User: The target is a bacterial anti-sigma factor antagonist.

Target sequence: MALKMTNREVDGVSVVALDGRIVLGEESNALREKVKGLISAGKKKIVLNMDNVTFIDSAGLGTLVAAHHSAKSQGAGLRLCHLGSKFQEVLQITKLMTVFDVYNTEAEAVASFSK

Starting antibody, heavy (HC) and light (LC) chains each numbered sequentially: VH: QVQLQQSGPGLVKPSQTLSLTCAISGDSVGADGTALNWIRQSPSRGLEWLGRILRLFRFRNDYALSVKSRITINPDTSKNQFSLQLNSVTPEDTAVYYCARLLLNIESRRDIWGQGTLVTVSS VL: DIQMTQSPSSLSASVGDRVTITCRASQTINVILAWYQQKPGKAPKLLIYAADNLLSGVPSRFSGSGSGTDFTLTISSLQPEDFATYYCQQRYNNYTFGQGTKVEIK

The predicted pose of the binder on its target:
Amino acid sequence: MALKMTNREVDGVSVVALDGRIVLGEESNALREKVKGLISAGKKKIVLNMDNVTFIDSAGLGTLVAAHHSAKSQGAGLRLCHLGSKFQEVLQITKLMTVFDVYNTEAEAVASFSK
Amino acid sequence: QVQLQQSGPGLVKPSQTLSLTCAISGDSVGADGTALNWIRQSPSRGLEWLGRILRLFRFRNDYALSVKSRITINPDTSKNQFSLQLNSVTPEDTAVYYCARLLLNIESRRDIWGQGTLVTVSS
Amino acid sequence: DIQMTQSPSSLSASVGDRVTITCRASQTINVILAWYQQKPGKAPKLLIYAADNLLSGVPSRFSGSGSGTDFTLTISSLQPEDFATYYCQQRYNNYTFGQGTKVEIK
């Protein structure tokens, strides 16, 4: 599997650091199950840190969209950070730029859960 | 290693159809997250993007407005190729034509260009 | 289609000079802009994507900046192999190239 996921807690927020490729197959399945598992464990504040994501295909994008909507439907919030300029072309062409809650840094994403 | 090899005639008469083919080796024409393009270059126009086939779950075609009424780009998955057809050519369509795989994703080495084909449109 | 205007159309420079090329889009393209180098008889070679991301294997003397409509390619210390034509390309909705900037040895 070409995706590593490291989980930690920051100020009551579950932060999942993603390292590698978010693609069709076991990588996308593992990401889906990670988010599902956090929500099932009662975690309502989730940040996916994309800083070390090197590749994402259309199945990976679909998995992120589904995770966003699934979290929302269950009273949880999902934030992405460090998506950066490098994914903007694919987000623009797929018209997904406004679908996600995206932050430049992990700190900003974590802070977004506090008003 | 991905390579693009172009083929097709170098001389086309006015009002005829320009047809070129680009063969892909080392990857699939249907590879997810890629854009397969035709681009031409002439001294008067520089680099001019003509159109693409975009693979995201299924194929999608986008064409430049300047040629949209005359252009067709088709994949051929059985031969691992994609084609350009440009109808009703004039001498202004004389150019070096390139096929190119321009990557939508940032990780891997991306832009792979064909060798170029000079197409001259004249009587 | 989005139009891309480069400045200058050509320039002469000496080895070691700092070279700056600008590109302006007719509407915002955020940072979805690429820079290419082309040498005579060869296909264009991608140098920079998403305005400021240098491709692996491209020398660090190349850099890009900008967002919205105004973008810059900089060569911090021009080398003999850098004499070429440079193109910007927007990738925001389709693909449109600038007209090119020829960099020549003085």

All structures and all effects on binding here are computed, not measured.

What does LC N30D do?

Expert: It is predicted to weaken binding greatly. LC N30, in CDR-L1, only grazes target Q88, and the mutant has no reliable pose. Aspartate adds a negative charge and removes a hydrogen-bond donor, but so faint a contact doesn't explain the loss.

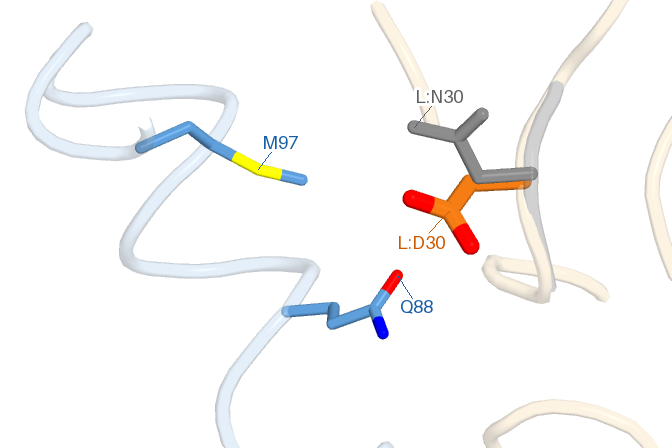
LC N30D near target Q88 and M97, with the old side chain gray, the new one orange and target residues blue. These views use one predicted model apiece and draw its polar contacts as dashes; the text goes by what most predictions agree on, which may be fewer bonds.

User: And LC Y92H?

Expert: Weaker binding is predicted. This CDR-L3 tyrosine rests against target Q92. The smaller, more polar histidine may cover it less well, though the mutant's placement is uncertain.

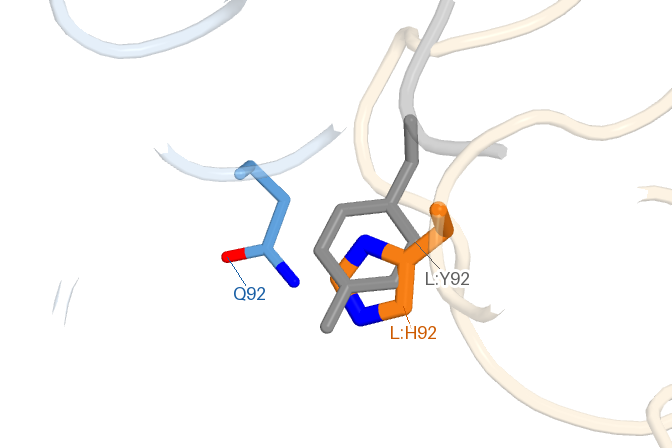
LC Y92H beside target Q92.

User: What about HC L54F?

Expert: Predicted binding weakens sharply, and no dependable pose emerges. HC L54, in CDR-H2, packs against target I93. Phenylalanine is also hydrophobic, so its bulk or flat shape may be the difficulty.

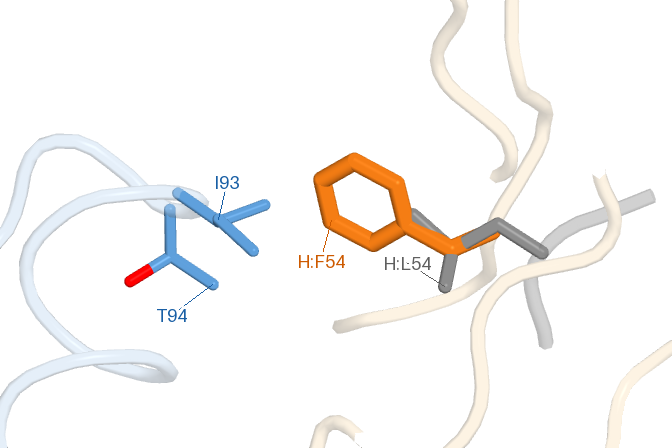
HC L54F with target I93 and T94.

User: How does HC L104T/LC I32Q fare?

Expert: The pair is predicted to weaken binding greatly. HC L104 in CDR-H3 lies against target E89, and LC I32 in CDR-L1 against target Q88, E89 and Q92. Even polar residues have carbon stretches that hydrophobic side chains can cover. Polar replacements may forfeit that, but the mutant's pose is unresolved.

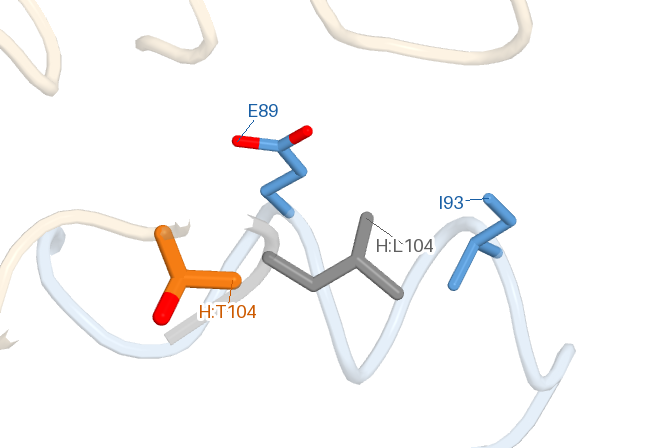
HC L104T near target E89 and I93.

User: What happens with LC Y95P?

Expert: It is predicted to strengthen binding greatly, and becomes the incumbent. The CDR-L3 tyrosine hydrogen-bonds to target E89, whereas proline makes no lasting contact. Elsewhere, LC R91 stops packing against target E89, and HC F57 shifts its packing from target S58 to L61, V65 and T94. Proline may reshape its loop, letting that ring settle on a more hydrophobic surface.

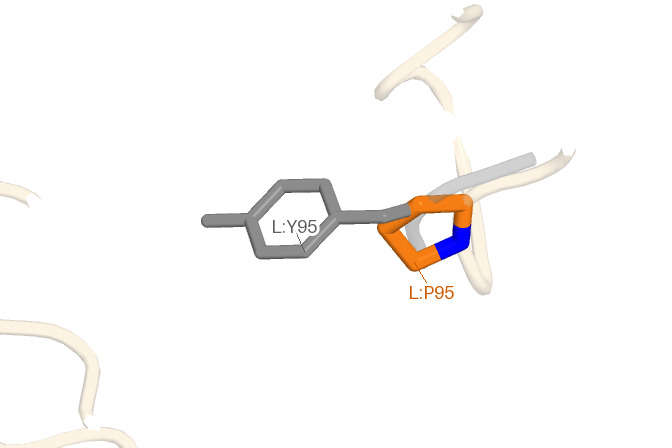
LC Y95P, with no target residue close enough to draw.

User: On that background, what about HC L54R/N105D?

Expert: Much weaker binding is predicted, with no trustworthy pose. In the incumbent, HC L54 touches target I93, and HC N105 in CDR-H3 touches target F55. Both changes put charge beside hydrophobic residues, and this mutant cannot separate their effects.

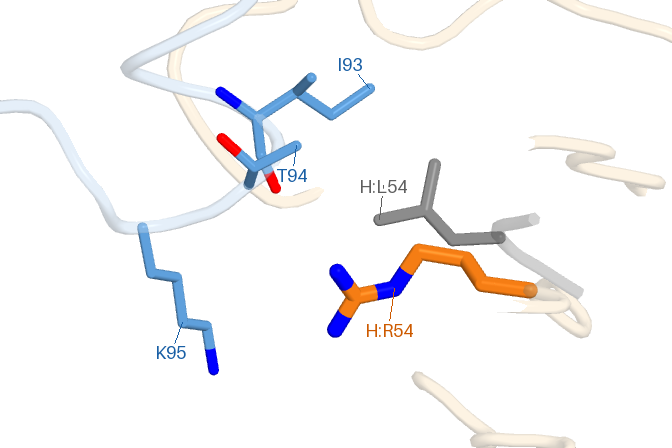
HC L54R near target I93, T94 and K95.

User: And HC N105Y/E107L?

Expert: These CDR-H3 changes are predicted to weaken binding greatly. The tyrosine leaves target F55 for I56, D57 and V90, and hydrogen-bonds to the target S58 backbone. HC 107 moves from target T54 to F55. Meanwhile, HC F57 loses its backbone hydrogen bond to target S58 and its contact with V65, so the new packing may come at CDR-H2's expense.

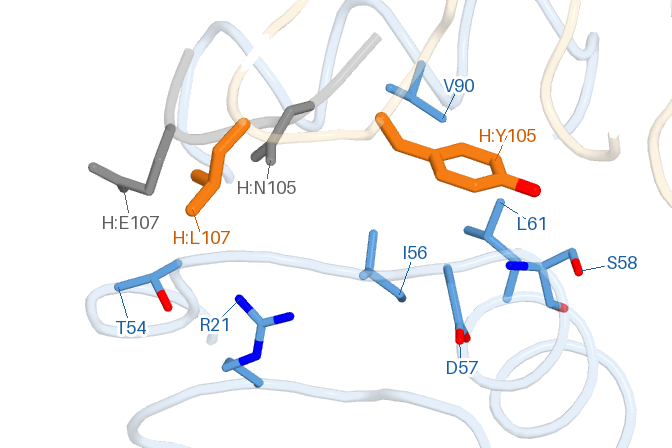
HC N105Y/E107L among target residues including R21, T54, I56, D57, S58 and V90.

User: What does HC R55Y/S108N do?

Expert: It is predicted to strengthen binding, so both changes carry forward. HC 55 in CDR-H2 only brushes target S58 before and after, and HC 108 in CDR-H3 has no steady contact either way. The contacts don't explain the gain.

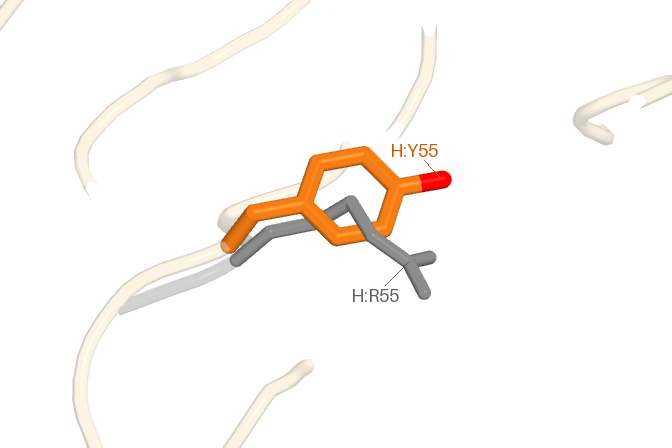
HC R55Y, with no target residue within drawing range.

User: What about HC E107Q?

Expert: Binding is predicted to weaken sharply. In the incumbent, HC E107 forms a salt bridge with target R21, packs against target T54 and shares a backbone hydrogen bond with it. Glutamine touches target T54 and K86 but loses both bonds, and HC L54 slips off target I93. The side chains are similar in size, so the charge probably matters.

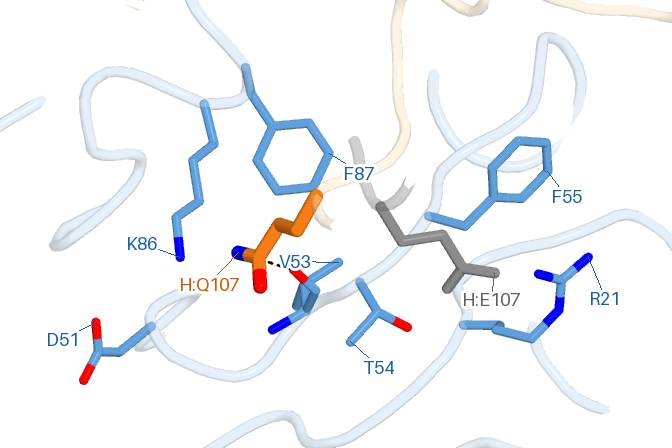
HC E107Q with target residues including R21, T54, F55 and K86.

User: And HC R60T/I106L?

Expert: The mutant is predicted to weaken binding. HC R60, in CDR-H2, hydrogen-bonds to the target I93 backbone and lies along target K95 despite their like charges. Threonine reaches neither. In CDR-H3, leucine keeps the isoleucine's contacts with target T54, F55, K86 and F87 and adds V90, while HC D62 gains a salt bridge to target K95. Losing the arginine may outweigh these gains, though neither change is isolated.

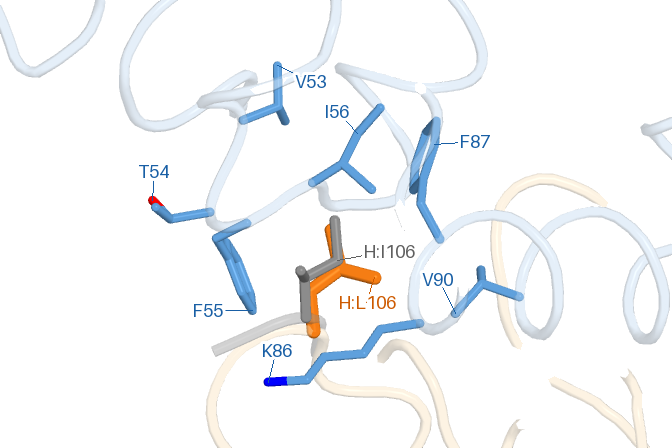
HC I106L among target residues including T54, F55, K86, F87 and V90.

User: How about HC F59W/R109P?

Expert: A large weakening of binding is predicted, and the pose becomes uncertain. HC F59 in CDR-H2 scarcely meets target S58, while HC R109 in CDR-H3 forms a salt bridge with target E89. Proline cannot make that bridge and may distort the loop, though the bulkier tryptophan could also contribute.

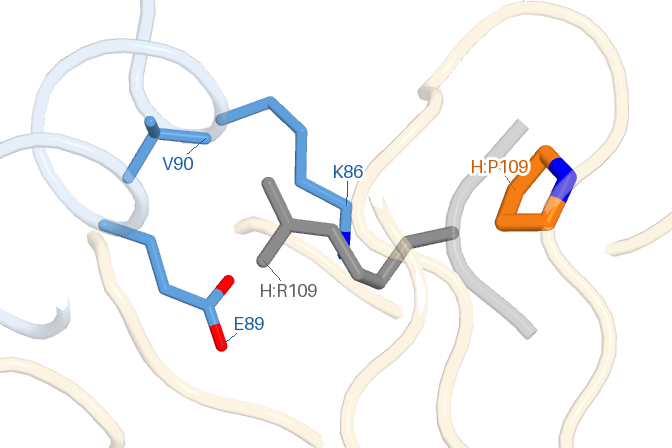
HC R109P near target K86, E89 and V90.

User: What happens with HC R60N/LC Y49L?

Expert: Together they are predicted to weaken binding greatly. Asparagine only skims target I93 and T94, losing the arginine's hydrogen bond and its contact with target K95. The framework residue LC Y49 rests on target K86, which leucine fails to hold. Both shorter side chains seem to lack the reach.

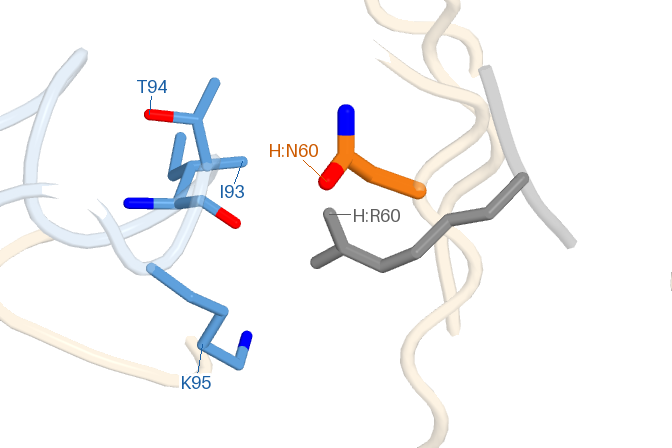
HC R60N beside target I93, T94 and K95.

User: And HC N105D alone?

Expert: Predicted binding is essentially unchanged, and the incumbent stays. Aspartate touches target F55 as asparagine does, and HC E107 gains a salt bridge to target K86. This points to HC L54R as the likelier problem in the earlier pair, although the background now differs.

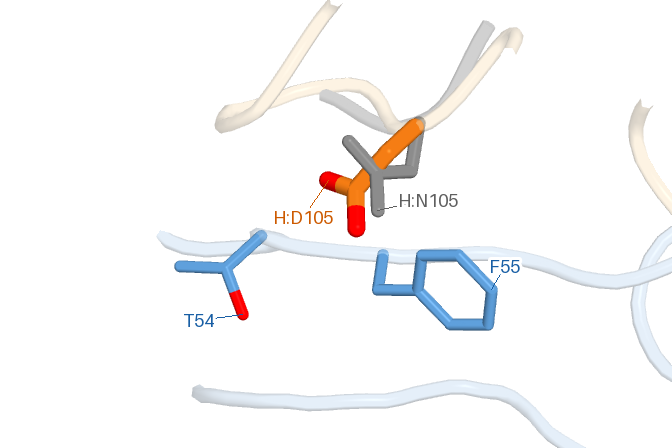
HC N105D with target T54 and F55.

User: What about HC L104N/LC I32P?

Expert: It is predicted to weaken binding severely, leaving no credible pose. HC L104 now packs against target I93, and LC I32 against target E89 and Q92. Asparagine adds polarity and proline constrains the backbone, so either could disturb the fit along this target helix.

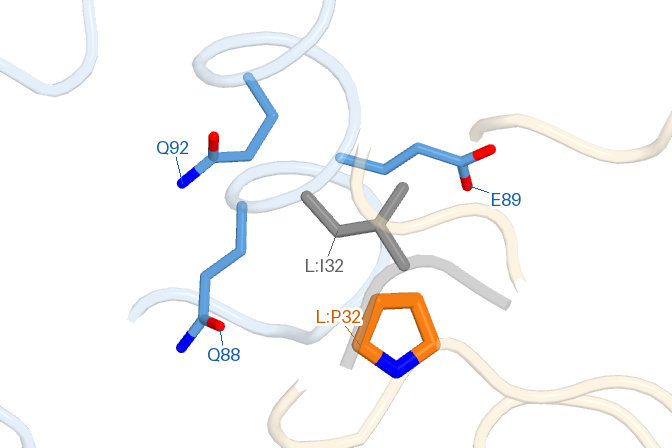
LC I32P beside target Q88, E89 and Q92.

User: And HC F57V?

Expert: This change is predicted to weaken binding. The CDR-H2 phenylalanine spans target L61, G62, V65, T94 and L96. Valine keeps the backbone hydrogen bond to target S58 but no longer reaches G62 or V65, suggesting that this patch needs a large hydrophobic group.

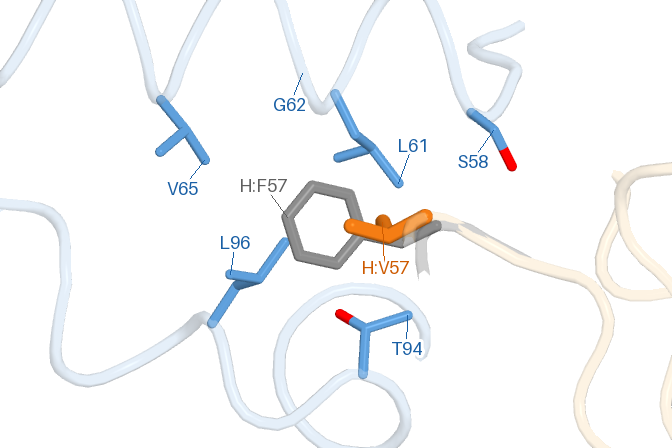
HC F57V with target S58, L61, G62, V65, T94 and L96.

User: What does HC G33L/L56A do?

Expert: Stronger binding is predicted, making this the incumbent. HC G33 in CDR-H1 has no stable contact, whereas leucine packs against target F55 and D57. In CDR-H2, alanine gives up packing on target D57, L61 and T94, only grazing S58 and T94. HC R60 loses its backbone-directed hydrogen bond, while LC R91 gains contact with target I93. The alanine may make room for the new leucine, but neither change can be credited alone.

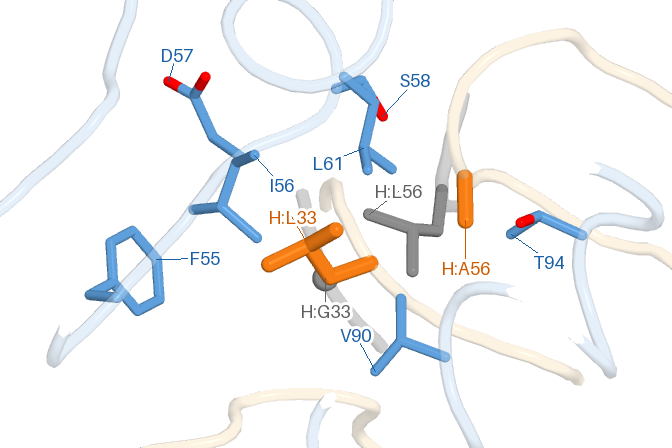
HC G33L/L56A among target residues including F55, D57, S58, L61 and T94.

User: Which design is best overall, and what does this target want?

Expert: The best carries LC Y95P and HC G33L/R55Y/L56A/S108N. It has a confidently modelled interface and is predicted to bind far more strongly than the start.

Final sequence: VH: QVQLQQSGPGLVKPSQTLSLTCAISGDSVGADLTALNWIRQSPSRGLEWLGRILYAFRFRNDYALSVKSRITINPDTSKNQFSLQLNSVTPEDTAVYYCARLLLNIENRRDIWGQGTLVTVSS VL: DIQMTQSPSSLSASVGDRVTITCRASQTINVILAWYQQKPGKAPKLLIYAADNLLSGVPSRFSGSGSGTDFTLTISSLQPEDFATYYCQQRYNNPTFGQGTKVEIK

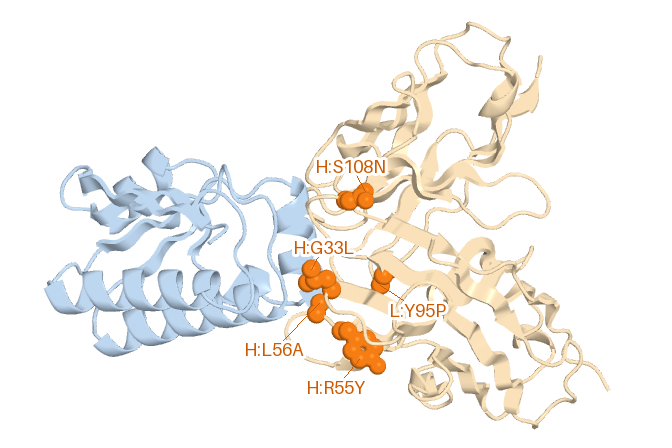
The final complex, with the target pale blue, the binder pale orange and side chains that differ from the start as orange spheres.

The predictions favor hydrophobic cover for the target's helices: a large ring at HC 57 over target L61, G62 and V65, leucines at HC 54 and 104 against target I93, and isoleucine at LC 32 along target Q88, E89 and Q92. Around target F55, they favor aliphatic side chains at HC 33 and 106, the former paired with alanine at HC 56.

Charge matters too. The models favor glutamate at HC 107 for target R21 and, less conclusively, arginines at HC 109 for target E89 and HC 60 alongside target K95. They also favor tyrosines at LC 49 and 92 against target K86 and Q92, and proline at LC 95 despite its lack of contact. HC 105 accepts asparagine or aspartate.

The predictions argue against neutralizing HC 107, shrinking HC 57, enlarging HC 54, or placing aspartate at LC 30 or histidine at LC 92. On the evidence of paired changes, they also disfavor shortening HC 60 and putting polar residues or proline where aliphatic side chains cover the target.